Target, phosphopantetheine adenylyltransferase from Halobacteria: MNVALGGTFDPVHDGHLALFARAFELGDVTVGLTSDELAPKTRHVDRYVRPFEERKRDLLDELEPLAEEHDREFEIRTLTEPTGIATEPGFDVLIVSPETKDGGARINEIREERGLPPLDIEVVDHVPAEDGKRISSTRIVRGEIDRHGNLTPDRDGREATRPDADGA

Starting binder, a 73-residue minibinder: SLLTEEQTKIVFRIMDEDPALTRRMKDARYDGNEDEFFRAARAFVAKHSDRLGANPRGPRFFELLFLMFPPDQ

Co-folded model of the target and the binder:
């Protein structure tokens, strides 16, 4: 099967790894990675999002060992608009989280209008942090948790990760 | 893709120029308030119709706006 998922992945955390692991169980994976233009448009909380090439490098480092473990192939595609790769022909499954599940139904409405078969919407449950709440990239950036969901008890949090010193 | 590259750039520029309506759409999505989301999205389209065109891209444009702002992951 051909499996699709997408995101900003800044930073990658154990919740994302659960999505990737399930995707590689089901087939070969195409990961849509938001462009630097799209990523800030999609974020509810205004925060710095690292450049695409840094996010892609870290994403590759996470995907390569999982793909090898499951004996699967993958590719990373740039997403420049919010429907992502999921409205293209040739996919069978869309991986979503419980929070993004409603987007899957709307993707399948668009696919129907284009004469494409619907995707099977695979919902992967959250990975809880140490406090029982879901792991999210914003919580990590705020300093509440690390990427494994461990609490950082001497932190109030931060709003954003700072850019490189030279502003590149 | 629902939009051409040029149309996408126009939408992104309008979002930067109208942070209040953009914020309103984002907040409605985060809160799970679909009625408020589509009210904000219709206001966005109406206010910027000269650059987006009358009735731009039909109901699929509202789906694109809905998908633009997933809940925080």
């Amino acid at each position: 099967m051909n499996v699709a998922l997408g995101g900003t992945f800044d930073p990658v955390h154990d919740g994302h790894l659960a999505l990737f692991a399930r995707a590689f169980e089901l087939g070969d994976v195409t990961v849509g990675l938001t462009s630097d233009e799209l990523a800030p448009k999609t974020r509810h909380v205004d925060r710095y999002v690292r450049p695409f090439e840094e996010r892609k490098r870290d994403l590759l480092d996470e995907l390569e060992p999982l793909a090898e473990e499951h004996d699967r192939e993958f590719e990373i595609r740039t997403l420049t608009e919010p429907t992502g790769i999921a409205t293209e022909p040739g996919f069978d499954v869309l991986i979503v989280s419980p929070e993004t599940k409603d987007g899957g139904a709307r993707i399948n409405e668009i696919r129907e209008e284009r004469g494409l078969p619907p995707l099977d919407i695979e919902v992967v449950d959250h990975v809880p942090a140490e406090d029982g709440k879901r792991i999210s990239s914003t919580r990590i950036v705020r300093g509440e948790i690390d990427r494994h969901g461990n609490l950082t008890p001497d932190r109030d949090g931060r709003e954003a990760t700072r850019p490189d010193a030279d502003g590149a | 893709s629902l939009l051409t590259e040029e149309q996408t750039k126009i939408v992104f520029r309008i979002m930067d120029e109208d942070p209040a309506l953009t914020r309103r759409m984002k907040d409605a999505r985060y809160d799970g308030n679909e009625d408020e989301f589509f009210r904000a999205a219709r206001a966005f389209v109406a206010k910027h119709s000269d650059r987006l065109g009358a009735n731009p891209r039909g109901p699929r444009f509202f789906e694109l706006l809905f998908l633009m702002f997933p809940p925080d992951q």

The target site combines nonpolar side chains (L38, P82, I107, I110) with charged ones (K41, R43, E99, R106, E113, R134) and a polar region around H13, H16 and S137. All structures and binding outcomes here come from computation, not experiment. Each variant is compared with the template, the best design so far, and only favorable variants replace it.

## Variant 1

Binder F66, in helix 4, rests against target D102 and R106. What does F66→E do?

Result: The mutation is computed to be unfavorable. E66 pairs with target R106, but salt bridges from binder R29 and E34 disappear. One new charge pair probably cannot repay these losses and the ring's packing.

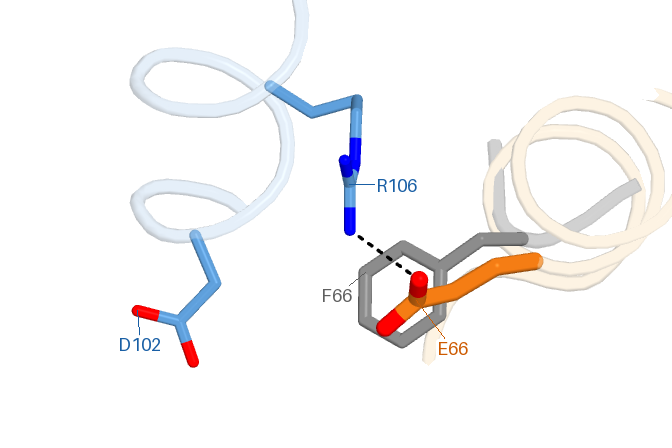
F66→E beside target D102 and R106, with the old side chain gray, the new one orange and target residues blue. Here and below, any dashes link polar atoms that lie close in one sampled model; some don't hold up in repeat predictions, and the text doesn't count them.

## Variant 2

Binder R60, in helix 4, forms salt bridges with target E109 and E113. How does R60→E fare?

Result: The reversal is computed to be favorable and joins the template. E60 touches target I110 but lies near the like-charged E113, so the contacts do not readily explain the gain.

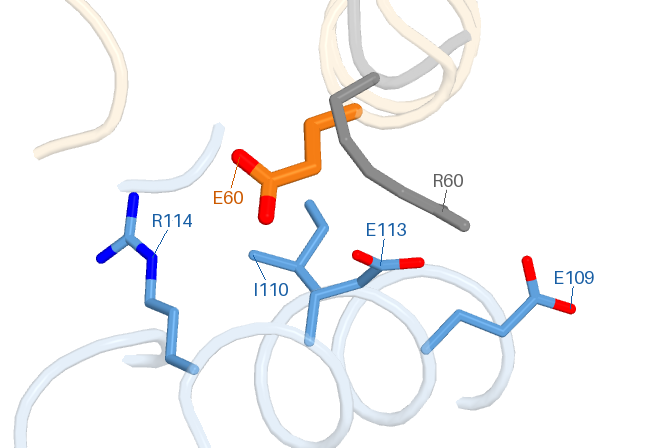
R60→E with target E109, I110, E113 and R114.

## Variant 3

Binder L64, in helix 4, touches target P82 and T83. What follows from L64→F?

Result: Phenylalanine is computed to be favorable and is kept. It still meets target P82, while binder L2 gains target I110 and binder M68 gains target L38. The larger side chain may seat the helix better.

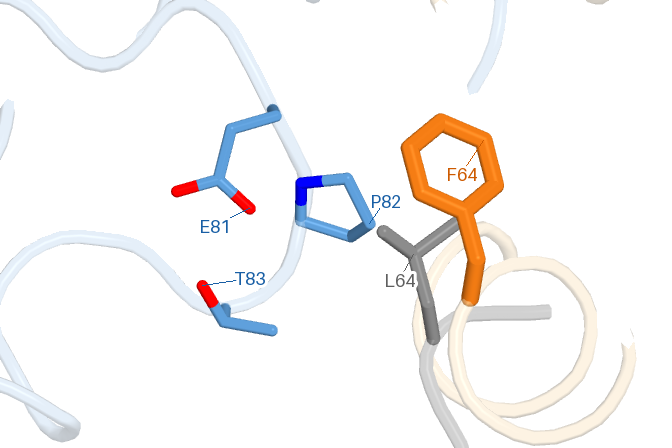
L64→F with target E81, P82 and T83.

## Variant 4

Binder F64 now lies against target P82. What about F64→V?

Result: This is computed to be unfavorable. Valine retains that contact, but binder M68 loses target L38 and K41. A short, β-branched residue probably fills the space less well.

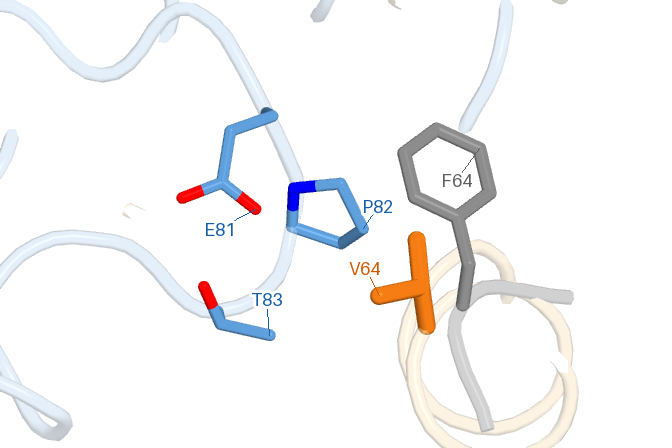
F64→V with target E81, P82 and T83.

## Variant 5

Binder F12, in helix 1, contacts target E37, L38 and K41. Binder R29, in helix 2, has no steady partner, and F66 meets target D102 and R106. How does F12→D + R29→V + F66→Y compare?

Result: The set is computed to be strongly unfavorable, and no reliable binding arrangement emerges. Replacing the ring at 12 with a charge near target E37 is a plausible but unisolated cause.

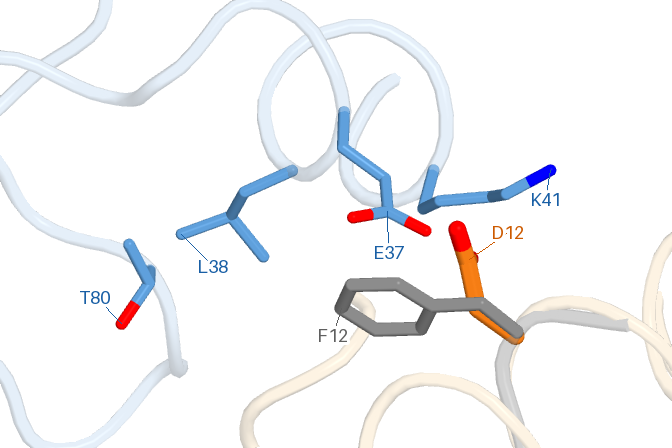
F12→D, overlaid on the earlier pose, with target E37, L38 and K41.

## Variant 6

Binder F12 and F66 sit as before, and E63, in helix 4, forms a salt bridge with target R106. What does F12→I + E63→V + F66→M do?

Result: It is computed to be strongly unfavorable. All three replacements keep their packing partners, but the salt bridge goes. Losing that pair, the two rings, or both may be responsible.

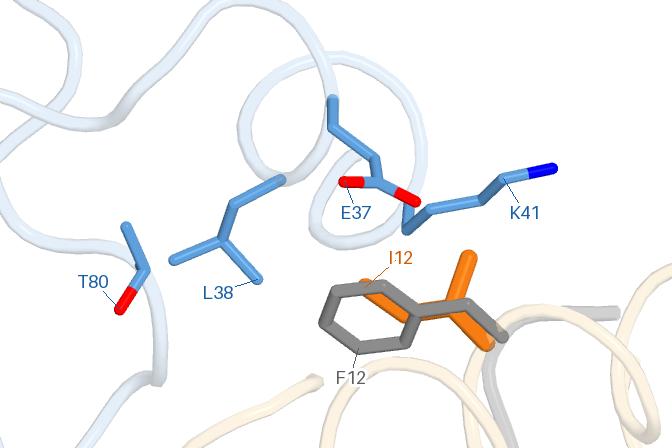
F12→I with target E37, L38 and K41.

## Variant 7

The binder's N-terminal S1 touches target E81, and its backbone hydrogen-bonds to target R114. How does S1→Y fare?

Result: Tyrosine is computed to be unfavorable. It adds hydrogen bonds to target T78, G84 and T87, while binder K26 loses target H44. These contacts leave the decline unexplained.

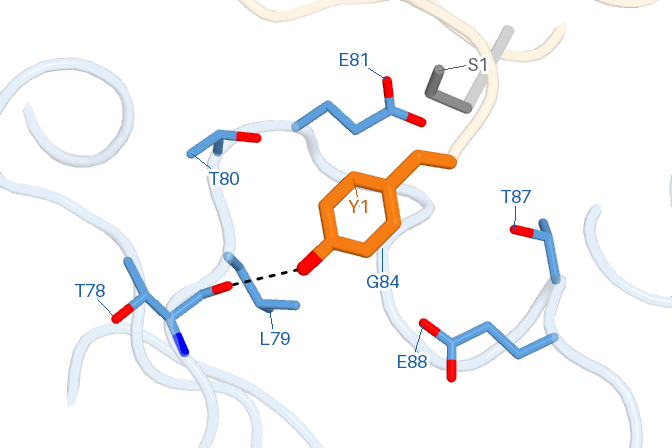
S1→Y with target T78, E81, G84 and T87.

## Variant 8

Binder M68, ending helix 4, touches target L38, K41 and P82. In the binder's tail, P71 meets target E99, and the Q73 backbone bonds to target H13 and S137. What follows from M68→N + P71→Y + Q73→Y?

Result: Together they are computed to be unfavorable. Y71 keeps its partner, and Y73 spreads over target H13, H16 and L19, but N68 loses target L38. A polar residue at 68 may cost more than the tail gains.

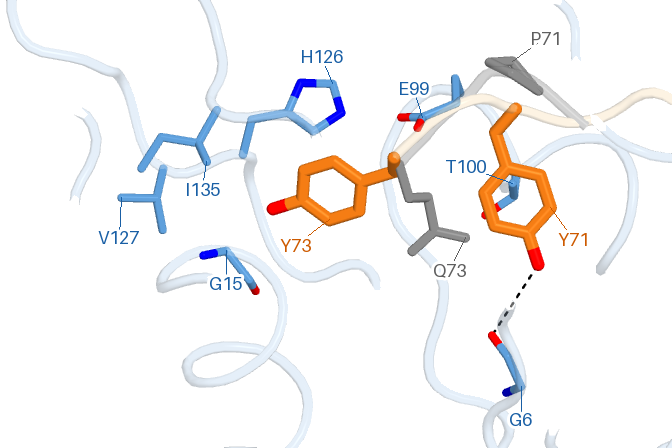
P71→Y + Q73→Y with target G15, E99, T100 and H126.

## Variant 9

Binder A54, in a loop, and G58, in helix 4, lack steady contacts, while Q73 bonds through its backbone. What about A54→N + G58→L + Q73→D?

Result: The trio is computed to be favorable and enters the template. The binder shifts, with D73 forming a salt bridge to target R43, and binder R57 and E60 pairing with target E113 and R106, respectively. The new charge pairs may help, though N54 and L58, still without steady contacts, could act indirectly.

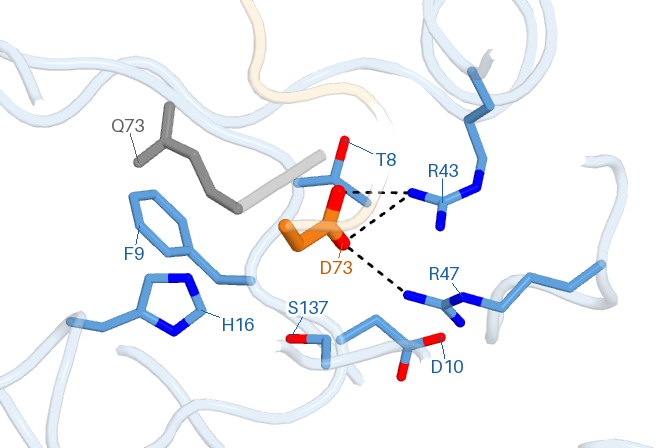
Q73→D with target H16, R43 and S137.

## Variant 10

Binder K26, in helix 2, bonds to the backbone of target P40 and R43. Binder L65, in helix 4, touches target K41 and P82, and binder D73 pairs with target R43. How does K26→N + L65→R + D73→L compare?

Result: This variant is computed to be strongly unfavorable. N26 disengages, R65 trades packing for a bond to the target K41 backbone, and L73 merely touches target R134. Several anchors are probably lost at once.

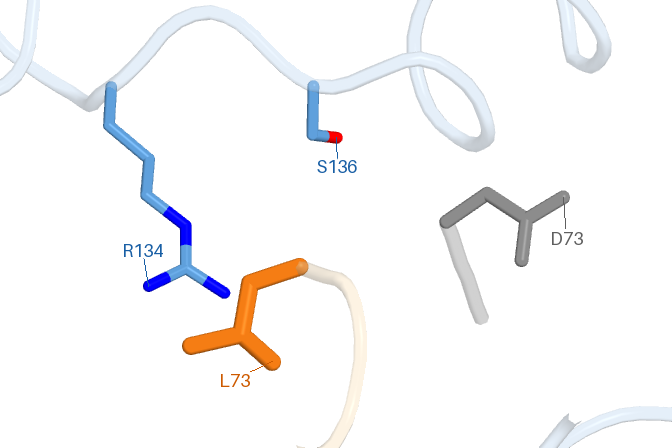
D73→L, with the old binder overlaid on the new pose, beside target R134 and S136.

## Variant 11

Binder P70, in the tail, rests on target T100. What does P70→D do?

Result: It is computed to be about neutral, so the template stands. D70 forms a salt bridge with target R134 but sits near target E99, and attraction and repulsion may cancel.

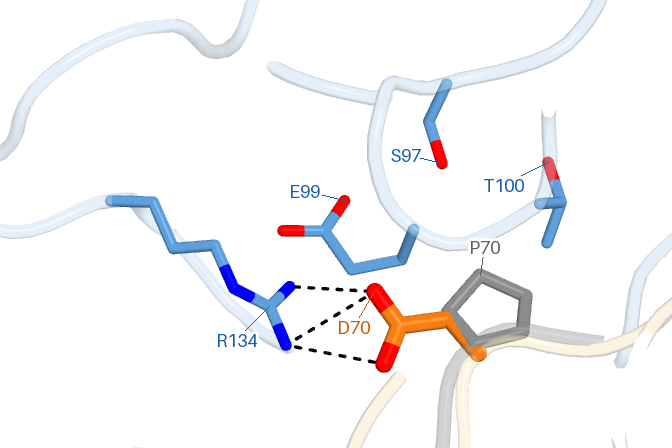
P70→D with target E99, T100 and R134.

## Variant 12

In the current template, binder F64 contacts target P82, T83, R106, I107 and I110. How does F64→M fare?

Result: Essentially no change is computed, and F64 stays. Methionine reaches all those partners except T83, suggesting that nonpolar reach matters more here than aromaticity.

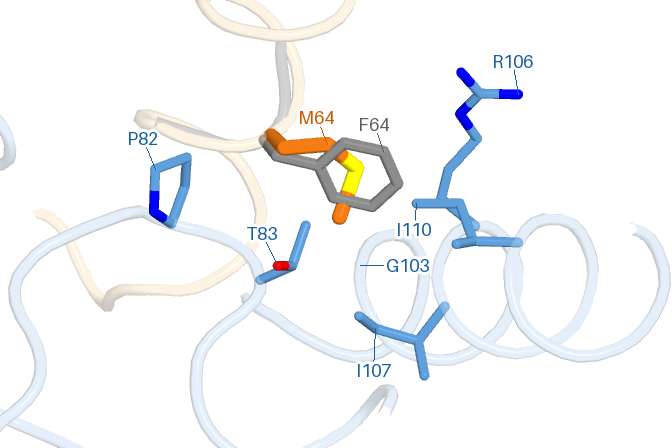
F64→M with target P82, R106, I107 and I110.

## Variant 13

Binder F12 still lies against target E37, L38 and K41. What about F12→M?

Result: The swap is computed to be unfavorable, although methionine touches the same residues. A rigid, flat ring may fit this surface better than a flexible chain.

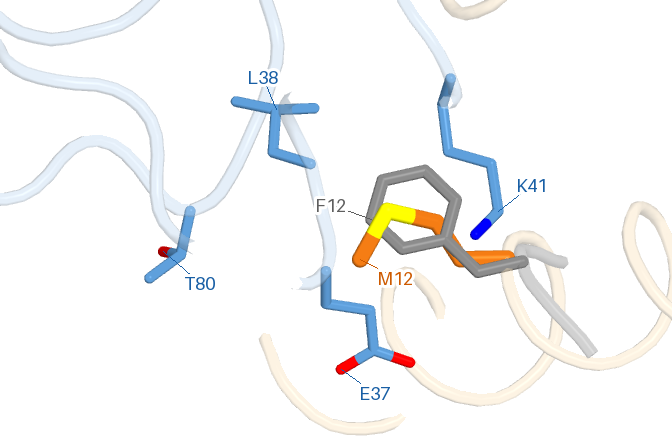
F12→M with target E37, L38 and K41.

## Variant 14

Binder F38, in helix 3, now lacks a steady contact, while F64 covers the patch around target P82 and binder P70 meets target T100. What follows from F38→M + F64→M + P70→D?

Result: The combination is computed to be favorable and becomes the template. M64 and D70 repeat their single-mutation contacts, binder F69 gains target L38, and binder P71 gains target H44. M38 has no steady partner. Since the other two were neutral alone, it may act indirectly, or the mutations may cooperate.

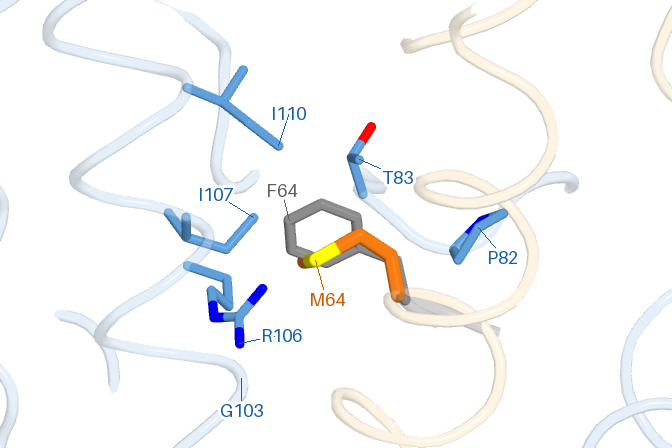
F64→M with target P82, G103, I107 and I110.

## Variant 15

Binder R23, in helix 2, bonds to the target H44 backbone. Binder D70 pairs with target R134, and binder D73 bonds to target H13, H16 and S137. How does R23→H + D70→N + D73→N compare?

Result: These mutations are computed to be unfavorable. H23 only grazes the target, N70 exchanges its salt bridge for a hydrogen bond to target E99, and N73 loses target H16. Lost tail charge or shorter reach at 23 could explain this.

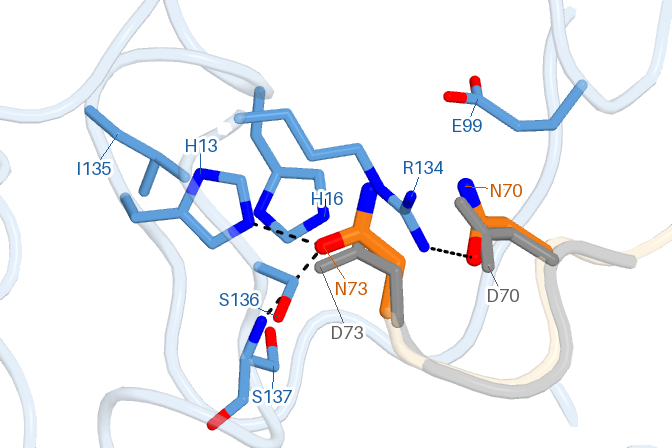
D70→N + D73→N with target H13, H16, E99, R134 and S137.

## Variant 16

Binder T8, in helix 1, brushes target T80 and E81, and binder S49, in helix 3, has no steady partner. In the tail, F69 contacts target T34, L38, T42, L79 and P82. What does T8→I + S49→R + F69→L do?

Result: The change is computed to be unfavorable. I8 meets target E81, R49 stays unengaged, and L69 loses target L79 and P82. Leucine may underfill this pocket, though its effect is not isolated.

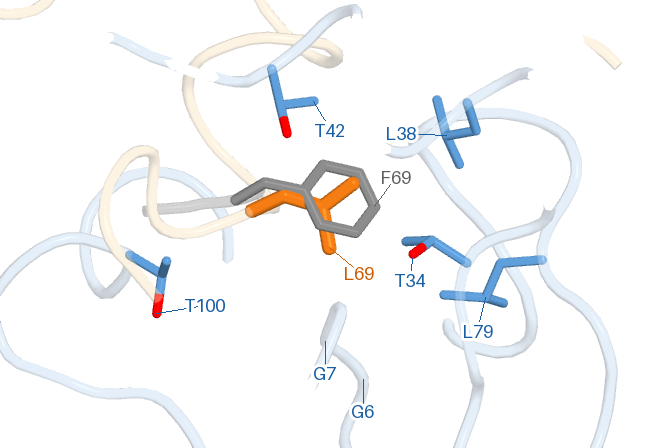
F69→L with target T34, L38, T42 and L79.

## What the target wants

The best design is variant 14, predicted to be far better than the start: SLLTEEQTKIVFRIMDEDPALTRRMKDARYDGNEDEFMRAARAFVAKHSDRLGNNPRLPEFFEMLFLMFDPDD

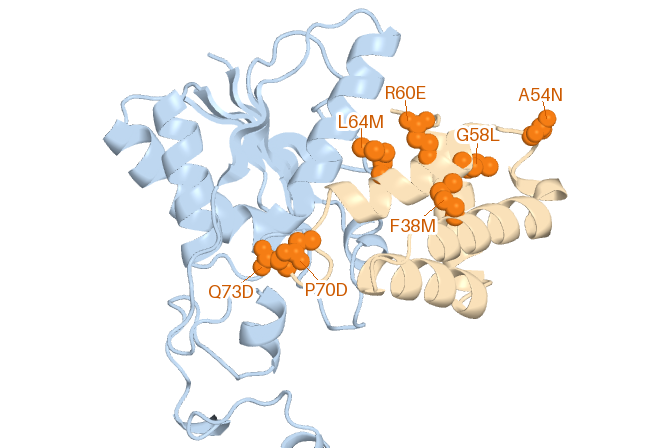
The final complex, target pale blue and binder pale orange, with side chains that differ from the start as orange spheres.

It carries F38→M + A54→N + G58→L + R60→E + L64→M + P70→D + Q73→D.

The predictions most clearly favor phenylalanine at binder position 12, against target L38 and K41, and phenylalanine or methionine at 64, against target P82, I107 and I110. They also prefer glutamate to arginine at 60, for unclear reasons.

Combined mutations suggest, less firmly, keeping large nonpolar residues at binder positions 65, 68 and 69, R23 and K26 for bonds to the target backbone, E63 opposite target R106, and an acidic tail near target H13, H16 and R134. The predictions disfavor valine at 64, glutamate at 66 and tyrosine at 1, even though each brings new contacts.